# Side-chain swaps in a nanobody against an Alteromonas MoaD/ThiS family protein

The target, a MoaD/ThiS family protein from Alteromonas: MIKVTVKFFAFFREQLGISAIDVECAQNSRVQDVLNRLYQDFPRLAEMVKSQNTLCAVNHQLVGLEHALNNGDEVAFLPPVTGG

The starting nanobody, numbered sequentially rather than by an antibody scheme: QVQLVESGGGSVQAGGSLRLSCAASGNSVSDLLIGWFRQAPGKEREGVAALRAGDGRPYYADSVKGRFTVSLDNAKNTVYLQMNSLKPEDTALYYCAANKSSPGIISRTDDYYKYWGQGTQVTVSA

Folding the sequences together gives this model.
């Protein structure tokens, strides 16, 4: 098992009402796997991700949802640049 | 609705000990994530410790590791914060907070926690 910190910014933080959580997940998990786990606790997150051009960062670097995770990684979800 | 009541605060000299209690009602503590937070005057509220009762793996902030211990009494539906080797910088209003437990989820930030106690003051004199 690995542990990652998930951070929510802007629209995601405002709509979910939370800024960060720690998530335990299986070794070799990818960003999408963490999202799928979180959809169970936050069903509206799935709609938010689909309805937004969501950006994901791992350790401050933009990545795709297939990005593999390591223990201690920080995963951030951000909306696209505002105004759009 | 979950209700939380803190007790056990007070004044103590540096090096002393206190045990805070967080009595829960409306839900079994075994179904909760319980967090302890503190706020010193002029500072932001910070997470001190957390315990998900089901798996018994507590979290501690670095500033309190080795000095503070969280524990659980299922029969009394109460979570405790044992504070040893207290320092003046531990002076703060201490809160217990809760959300429903979820497998693999813990949080160190106050905005995850939906239910809050009223707080109990801890004062540590030099």
């Amino acid at each position: 098992m690995i542990k990652v910190t998930v951070k929510f910014f802007a629209f995601f933080r405002e709509q979910l009402g939370i800024s960060a959580i720690d998530v335990e997940c299986a070794q070799n998990s990818r960003v999408q796997d963490v999202l799928n786990r979180l959809y169970q606790d936050f069903p509206r997150l799935a709609e938010m991700v689909k309805s937004q051009n969501t950006l994901c960062a791992v350790n401050h670097q933009l990545v795709g949802l297939e990005h593999a995770l390591n223990n201690g990684d920080e995963v951030a979800f951000l909306p696209p640049v505002t105004g759009g | 609705q979950v209700q939380l009541v803190e007790s056990g605060g007070g004044s103590v000299q540096a090096g002393g000990s206190l045990r805070l209690s967080c009595a829960a009602s409306g839900n079994s503590v075994s179904d909760l994530l319980i967090g302890w937070f503190r706020q010193a005057p002029g500072k932001e509220r910070e997470g001190v410790a957390a315990l998900r009762a089901g798996d018994g793996r507590p979290y501690y902030a670095d500033s309190v590791k080795g000095r503070f211990t969280v524990s659980l009494d299922n029969a009394k539906n109460t979570v405790y914060l044992q504070m040893n080797s207290l320092k003046p910088e531990d002076t703060a209003l201490y809160y217990c907070a809760a959300n429903k437990s979820s497998p693999g989820i813990i949080s160190r930030t106050d905005d995850y926690y939906k239910y809050w106690g009223q707080g109990t003051q801890v004062t540590v004199s030099a």

Every structure and every effect on binding here comes from computation, not experiment.

## Mutant 1: D111Q

The starting nanobody is the first template. Its Asp111, in CDR3, lies against the target's Ile18 and Ser19 and hydrogen-bonds to both the backbone and side chain of Ser19. In silico, D111Q should lower affinity for the target.

The mutant has no reliable docked structure, so the template stays. A plausible reason is that a longer, neutral amide suits Ser19 less well than a carboxylate, which is a strong hydrogen-bond acceptor.

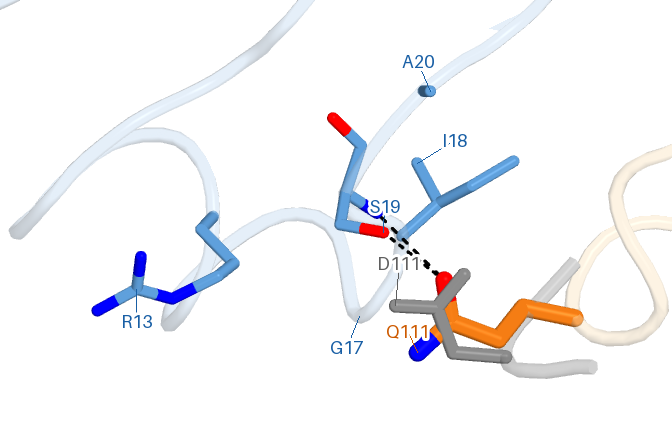
D111Q beside the target's Ile18, Ser19 and Ala20, with the old side chain gray, the new one orange and target residues blue. Throughout, dashed lines are the polar contacts of just the one model drawn; a bond that most other predictions lack is treated as absent in the text.

## Mutant 2: R57P and D111F

The binder's Arg57, in CDR2, forms a salt bridge with the target's Glu24, while Asp111 holds Ser19. With R57P and D111F, the complex is predicted to form far less readily.

No dependable pose emerges, and neither swap is kept. Proline cannot make the salt bridge and phenylalanine cannot replace the carboxylate's hydrogen bonds, so either could be responsible.

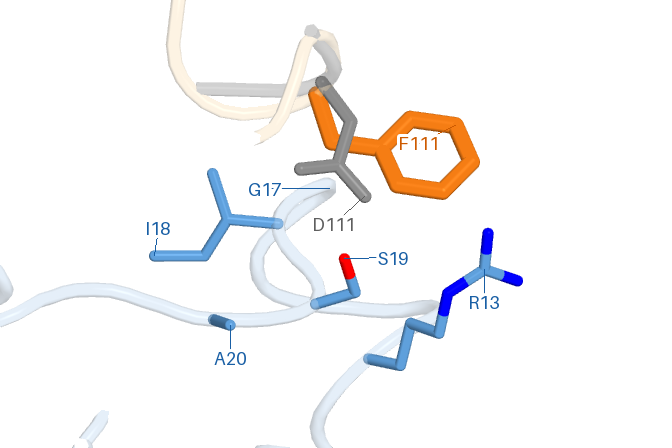
D111F near the target's Ile18, Ser19 and Ala20, with the mutant laid onto the template's pose.

## Mutant 3: D111W

This swap puts tryptophan in place of the binder's Asp111, the partner of the target's Ile18 and Ser19. By the model's reckoning, the D111W variant is a much weaker binder than the template.

Its placement on the target is uncertain, and it is dropped. The indole is bulky and donates a hydrogen bond rather than accepting one, probably a poor match for this loop.

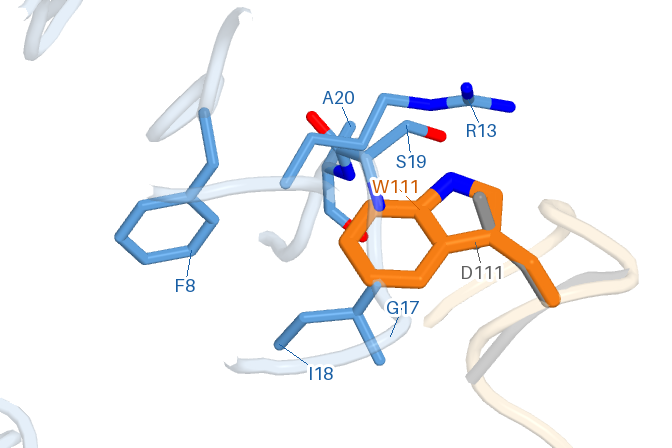
D111W, overlaid on the template's pose, near the target's Phe8, Ile18 and Ser19.

## Mutant 4: S102G and Y112V

Both positions are in CDR3. Ser102 hydrogen-bonds to Arg37 and Asp41 on a target helix, and Tyr112 rests on the target's Ile18 and Ile21. In silico, S102G with Y112V should sharply lower affinity.

The model cannot settle on a binding mode, and the template stands. Glycine removes a hydroxyl and valine has much less reach than an aromatic ring, though the two costs cannot be separated.

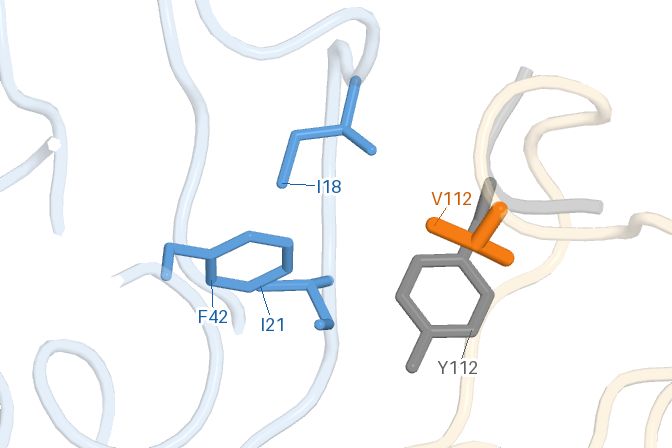
Y112V with the target's Ile18, Ile21 and Phe42.

## Mutant 5: T109Q

The binder's Thr109, in CDR3, hydrogen-bonds to the backbone of Ala20 in a target strand. If the binder undergoes T109Q, its complex is expected to form more readily.

Gln109 lies along the target's Ala20, Ile21 and Asp22 and hydrogen-bonds to Asp22. The binder's Tyr59 and Ser107 also gain contact with Asp22, Ser107 through a hydrogen bond to its backbone, while Ile105 loses touch with the target's Val23. Glutamine's length probably lets it cover more of the strand and still offer a polar tip. This mutant becomes the template.

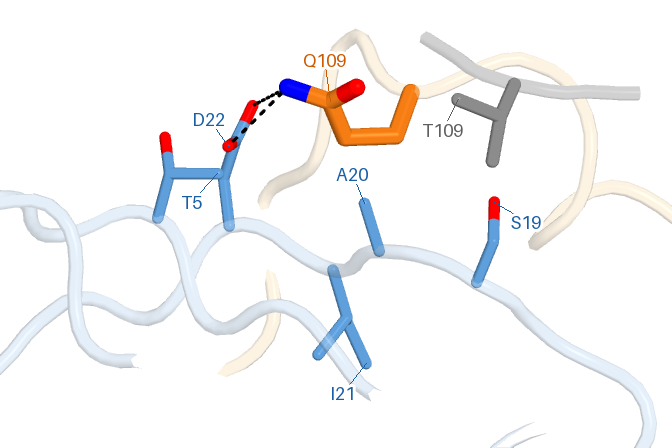
T109Q alongside the target's Ala20, Ile21 and Asp22.

## Mutant 6: Y112K

In this template, the binder's Tyr112 sits against the target's Ile21. The Y112K variant is modelled as a far weaker binder than the template.

It yields no trustworthy pose and is set aside. A flexible, charged chain is likely a poor substitute for a flat ring on a hydrophobic surface.

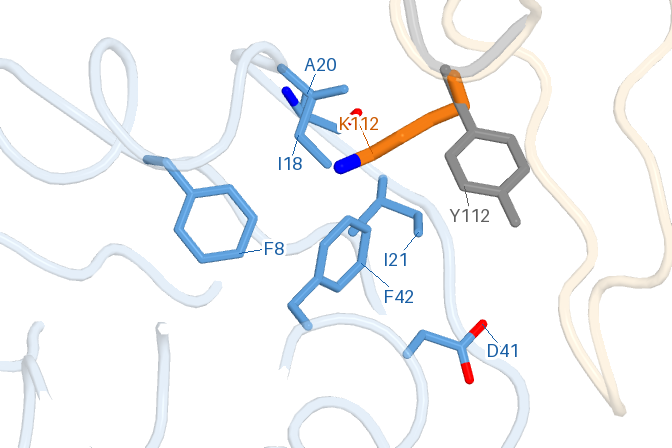
Y112K, placed on the template's pose, near the target's Ile18, Ile21 and Phe42.

## Mutant 7: Q109S and Y112F

The binder's Gln109 spans the target's Ala20 to Asp22 and hydrogen-bonds to Asp22, while Tyr112 touches Ile21. In silico, Q109S with Y112F should lower affinity.

Ser109 reaches only Ala20, whereas Phe112 contacts both Ile18 and Ile21. Nearby contacts reshuffle: the binder's Arg52 gains a salt bridge with the target's Glu24, but Tyr59 leaves Asp22 and Ser107 loses its bond to that residue's backbone. The shorter side chain at 109 is a likely cause, although the missing tyrosine hydroxyl may matter too. Neither swap is retained.

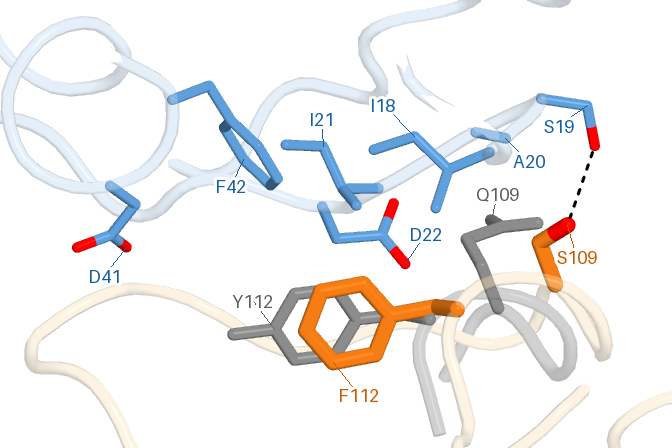
Q109S and Y112F with the target's Ile18 through Asp22 and Phe42.

## Mutant 8: S107G and D111E

The binder's Ser107, in CDR3, touches the target's Asp22 and hydrogen-bonds to its backbone, while Asp111 engages Ile18 and Ser19. With S107G and D111E, the complex is predicted to form less readily.

Glu111 keeps all of aspartate's contacts, but Gly107 makes no lasting ones. The binder's Ile106 gains packing against the target, while Tyr59 loses Lys3 and Asp22, and Arg108 loses a backbone hydrogen bond to Asp22. That pattern points toward the glycine, without clearing the glutamate. The template is unchanged.

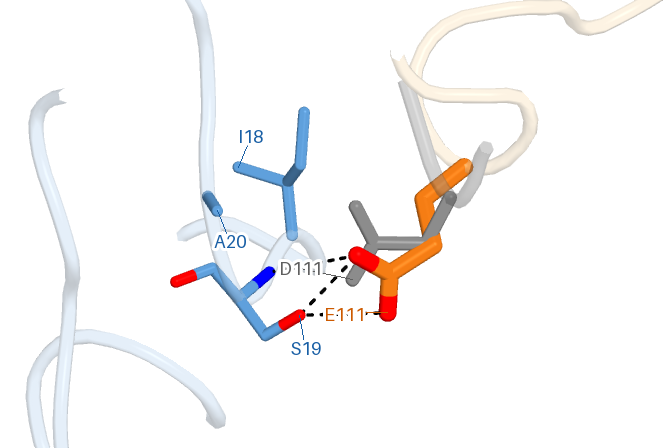
D111E next to the target's Ile18, Ser19 and Ala20.

## Mutant 9: S102Y and D111P

Here the binder's Ser102 hydrogen-bonds to the target's Asp41, and Asp111 to Ser19. By the model's reckoning, the S102Y/D111P variant binds much more weakly than the template.

With no convincing complex to inspect, the reasons are guesses. Tyrosine may crowd the target helix, and proline removes the carboxylate while constraining CDR3. Both swaps are discarded.

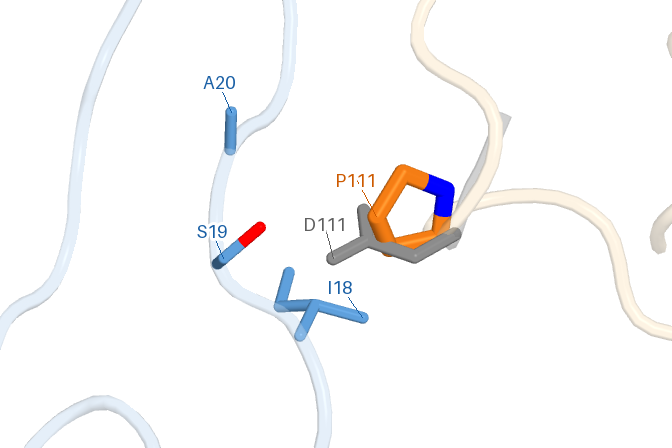
D111P by the target's Ile18, Ser19 and Ala20, superposed on the template's pose.

## Mutant 10: P58A and S101A

Neither Pro58 in CDR2 nor Ser101 in CDR3 is in steady contact with the target. In silico, P58A with S101A should raise affinity.

Ala58 only grazes the target's Lys3, and Ala101 has no stable partner. The gains appear elsewhere: the binder's Arg52 forms a salt bridge with Glu24, Ile105 meets Asp41, and Ile106 meets Lys3. The loops may settle differently, but neither alanine can be credited alone. Both go into the new template.

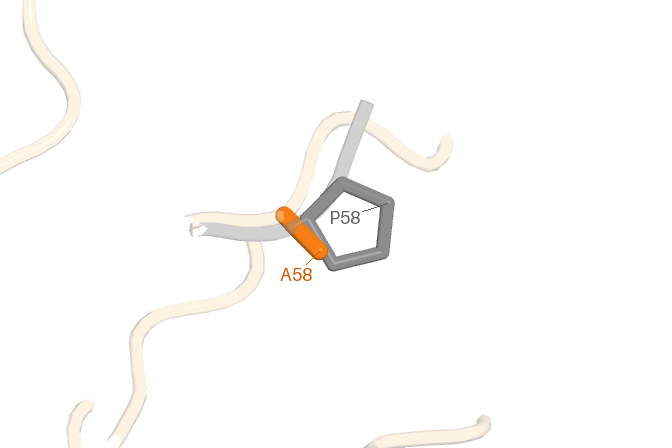
P58A, with no target residue close enough to draw.

## Mutant 11: Q109T and Y112F

Gln109, which covers the target's Ala20 to Asp22, returns to threonine, and Tyr112, which rests on Ile21, loses its hydroxyl. After Q109T and Y112F, the complex is expected to form far less readily.

Thr109 makes just its original hydrogen bond to the Ala20 backbone, and Phe112 touches Ile18 and Ile21. The binder's Arg108 gains a salt bridge with Asp22, but Ser107 again loses its bond to the Asp22 backbone, and the new contacts of Ile105 and Ile106 disappear. This fits the advantage of glutamine in mutant 5, though phenylalanine's share is unknown. The template stays.

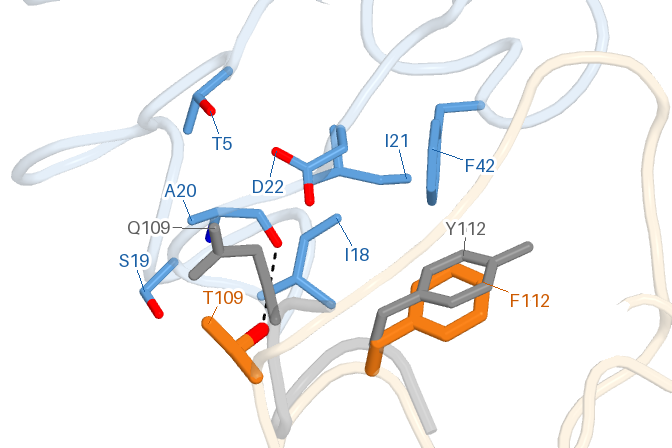
Q109T and Y112F beside the target's Ile18 through Asp22 and Phe42.

## Mutant 12: K100R

The binder's Lys100, in CDR3, has no persistent target contact. By the model's reckoning, the K100R variant is about as good a binder as the template.

Arg100 finds no partner either. Trading one positive side chain for another off the interface presumably changes little, and the swap is not adopted.

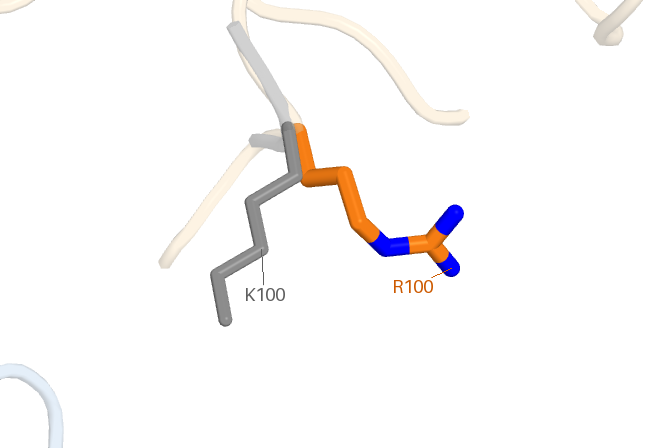
K100R, with no target residue in drawing range.

## Mutant 13: R57S and N99I

The binder's Arg57 makes a salt bridge with the target's Glu24, while Asn99, in CDR3, has no regular contact. In silico, R57S with N99I should raise affinity.

Neither new residue steadily touches the target, and the binder's Ile105 loses its contact with Asp41, so the contacts do not explain the gain. The Arg57 salt bridge appears dispensable here, perhaps because Arg52 already pairs with Glu24. Both swaps are carried into the template.

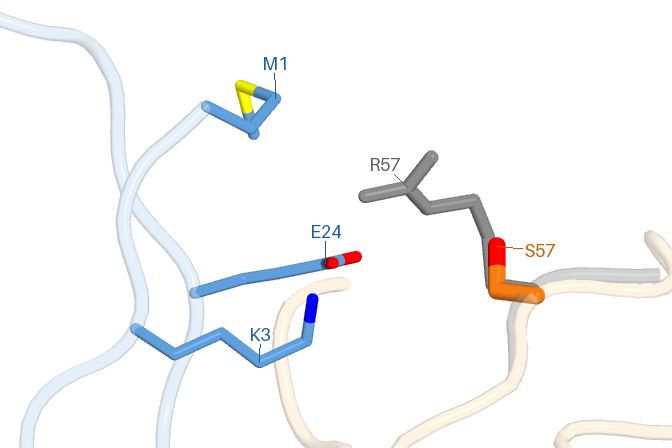
R57S near the target's Met1, Lys3 and Glu24.

## Mutant 14: S28T and A53G

Ser28 in CDR1 and Ala53 in CDR2 both lack consistent contact with the target. With S28T and A53G, the complex is predicted to form about as readily as before.

Thr28 and Gly53 also stay off the interface, where adding or removing a methyl group seems to matter little. Neither is kept.

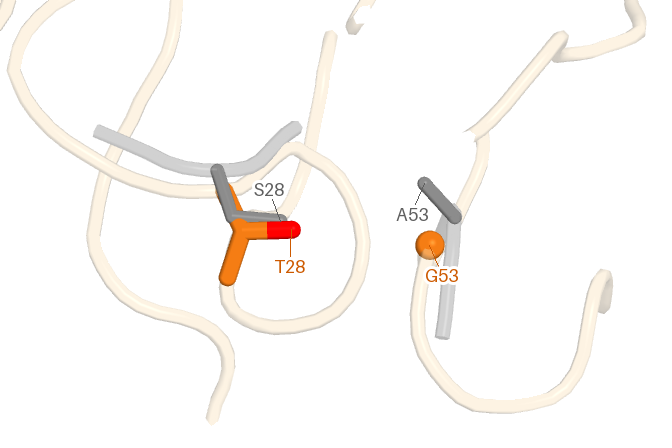
S28T and A53G, with no target residue near enough to show.

## Mutant 15: A53G and K100R

The binder's Ala53 and Lys100 hold no steady contacts with the target. The A53G/K100R variant is modelled as binding about as well as the template.

Neither replacement engages the target, which probably accounts for the result. The template remains.

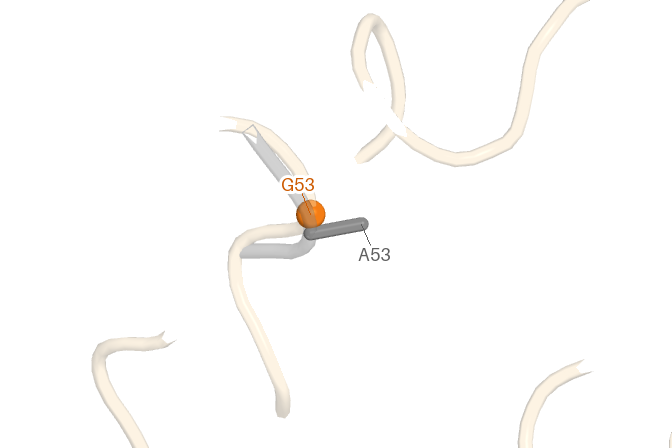
A53G, with no target residue close enough to appear.

## Mutant 16: D111Y

The binder's Asp111 still lies against the target's Ile18 and Ser19, with hydrogen bonds to Ser19. In silico, D111Y should greatly lower affinity.

The pose becomes unreliable, and the swap is dropped. Tyrosine can hydrogen-bond, but its hydroxyl sits at the far end of a large, neutral ring. Like the other swaps here, it suggests that the loop prefers a carboxylate.

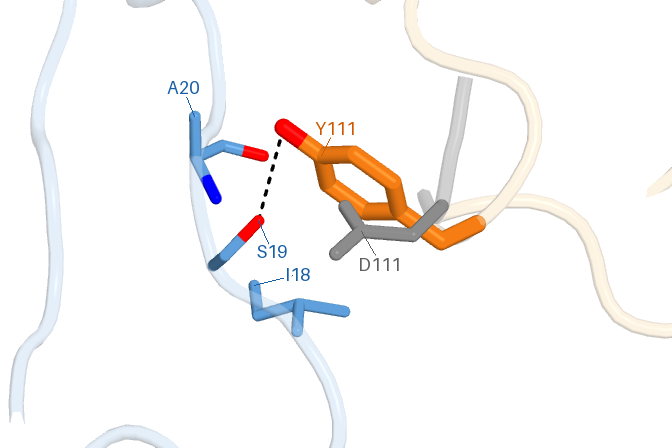
D111Y with the target's Ile18, Ser19 and Ala20.

## Mutant 17: Y59V and I105V

The binder's Tyr59, in CDR2, leans on the target's Lys3 and Asp22, and Ile105, in CDR3, nestles against Ile21 and Val23. After Y59V and I105V, the complex is expected to form far less readily.

No well-defined arrangement is found. Both swaps shrink side chains that meet the target's strands, so lost packing is a reasonable guess, with the blame unassigned. The template is retained.

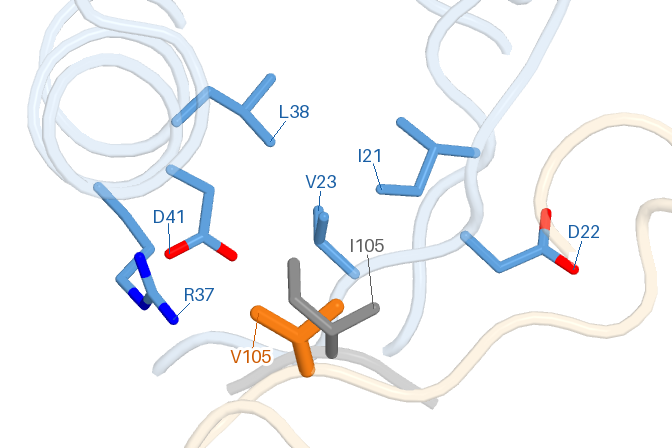
I105V, mapped onto the template's pose, near the target's Ile21, Val23, Leu38 and Asp41.

## Mutant 18: S28T and K100R

Neither Ser28 nor Lys100 of the binder keeps a contact with the target. By the model's reckoning, the S28T/K100R variant roughly matches the template in binding.

Both swaps are conservative and neither creates a contact, so there is little to show for them. They are left out.

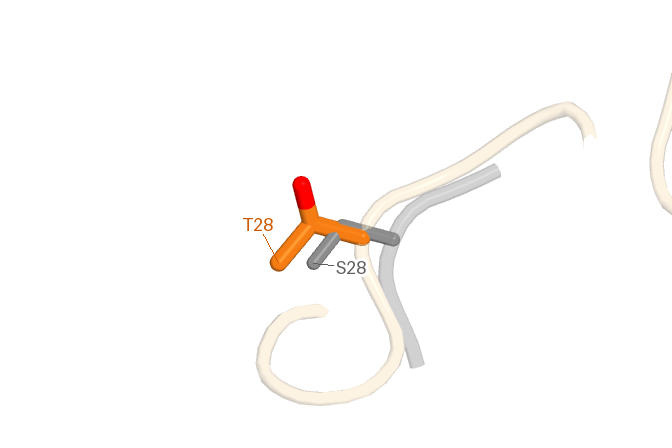
S28T, with no target residue within drawing distance.

## Mutant 19: S28T

The binder's Ser28, which has no steady target partner, is now changed alone. In silico, S28T should leave affinity essentially unaltered.

Thr28 makes no lasting contact, in line with the paired swaps at this position. The template stays as it is.

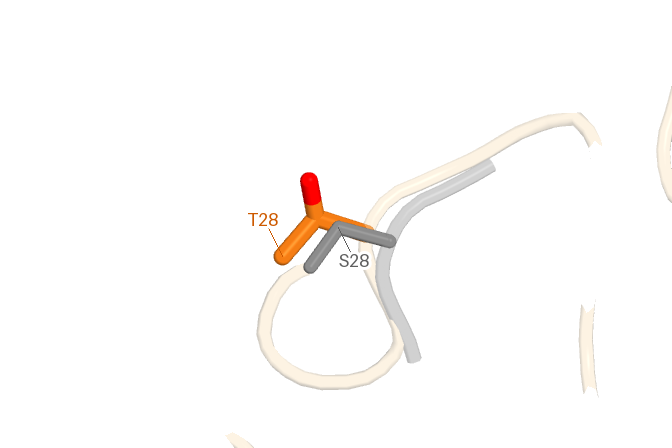
S28T, with no target residue nearby to draw.

## The final design and what the target wants

The best design overall is mutant 13, carrying R57S, P58A, N99I, S101A and T109Q. It is predicted to bind far better than the starting nanobody, and its interface is modelled with confidence.

Its sequence: QVQLVESGGGSVQAGGSLRLSCAASGNSVSDLLIGWFRQAPGKEREGVAALRAGDGSAYYADSVKGRFTVSLDNAKNTVYLQMNSLKPEDTALYYCAAIKASPGIISRQDDYYKYWGQGTQVTVSA

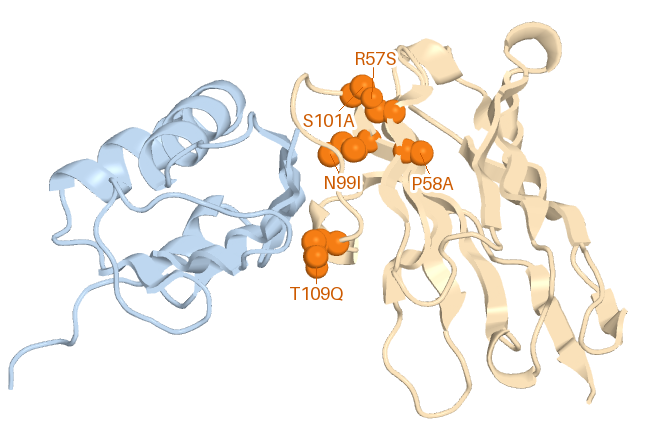
The whole final complex, with the target pale blue, the binder pale orange and the side chains that differ from the start as orange spheres.

The predictions favor a CDR3 that runs along the target's strand from Ala20 to Glu24. The binder's Gly104 and Ile106 pair backbone to backbone with Glu24 and Asp22, and Ser107, Arg108 and Gln109 all hydrogen-bond to Asp22. At 109, the long, polar glutamine is preferred to threonine, the only gain traced to a single swap. Serine at 109 and glycine at 107 each appear only in a pair predicted to bind more weakly.

The favored packing uses sizeable hydrophobic or aromatic side chains on the binder: Ile105 against the target's Ile21 and Val23, Tyr112 against Ile21 and Phe42, and Tyr59 against Lys3 and Asp22. Lysine at 112 is disfavored on its own, while the evidence against valine at these positions, or phenylalanine at 112, comes only from paired swaps.

Around that core, the models favor a carboxylate at binder position 111 for the target's Ser19. Aspartate is the safest choice, and glutamate keeps the contacts but is untested alone. Glutamine and large rings are best avoided there, and probably proline too. The small, polar Ser102 seems worth keeping for the target's Arg37 and Asp41, as does Arg52 opposite Glu24.

The conservative swaps at binder positions 28, 53 and 100 make little predicted difference. The pairs P58A/S101A and R57S/N99I are favored despite making almost no direct contact, so loop positions beside the interface also deserve attention.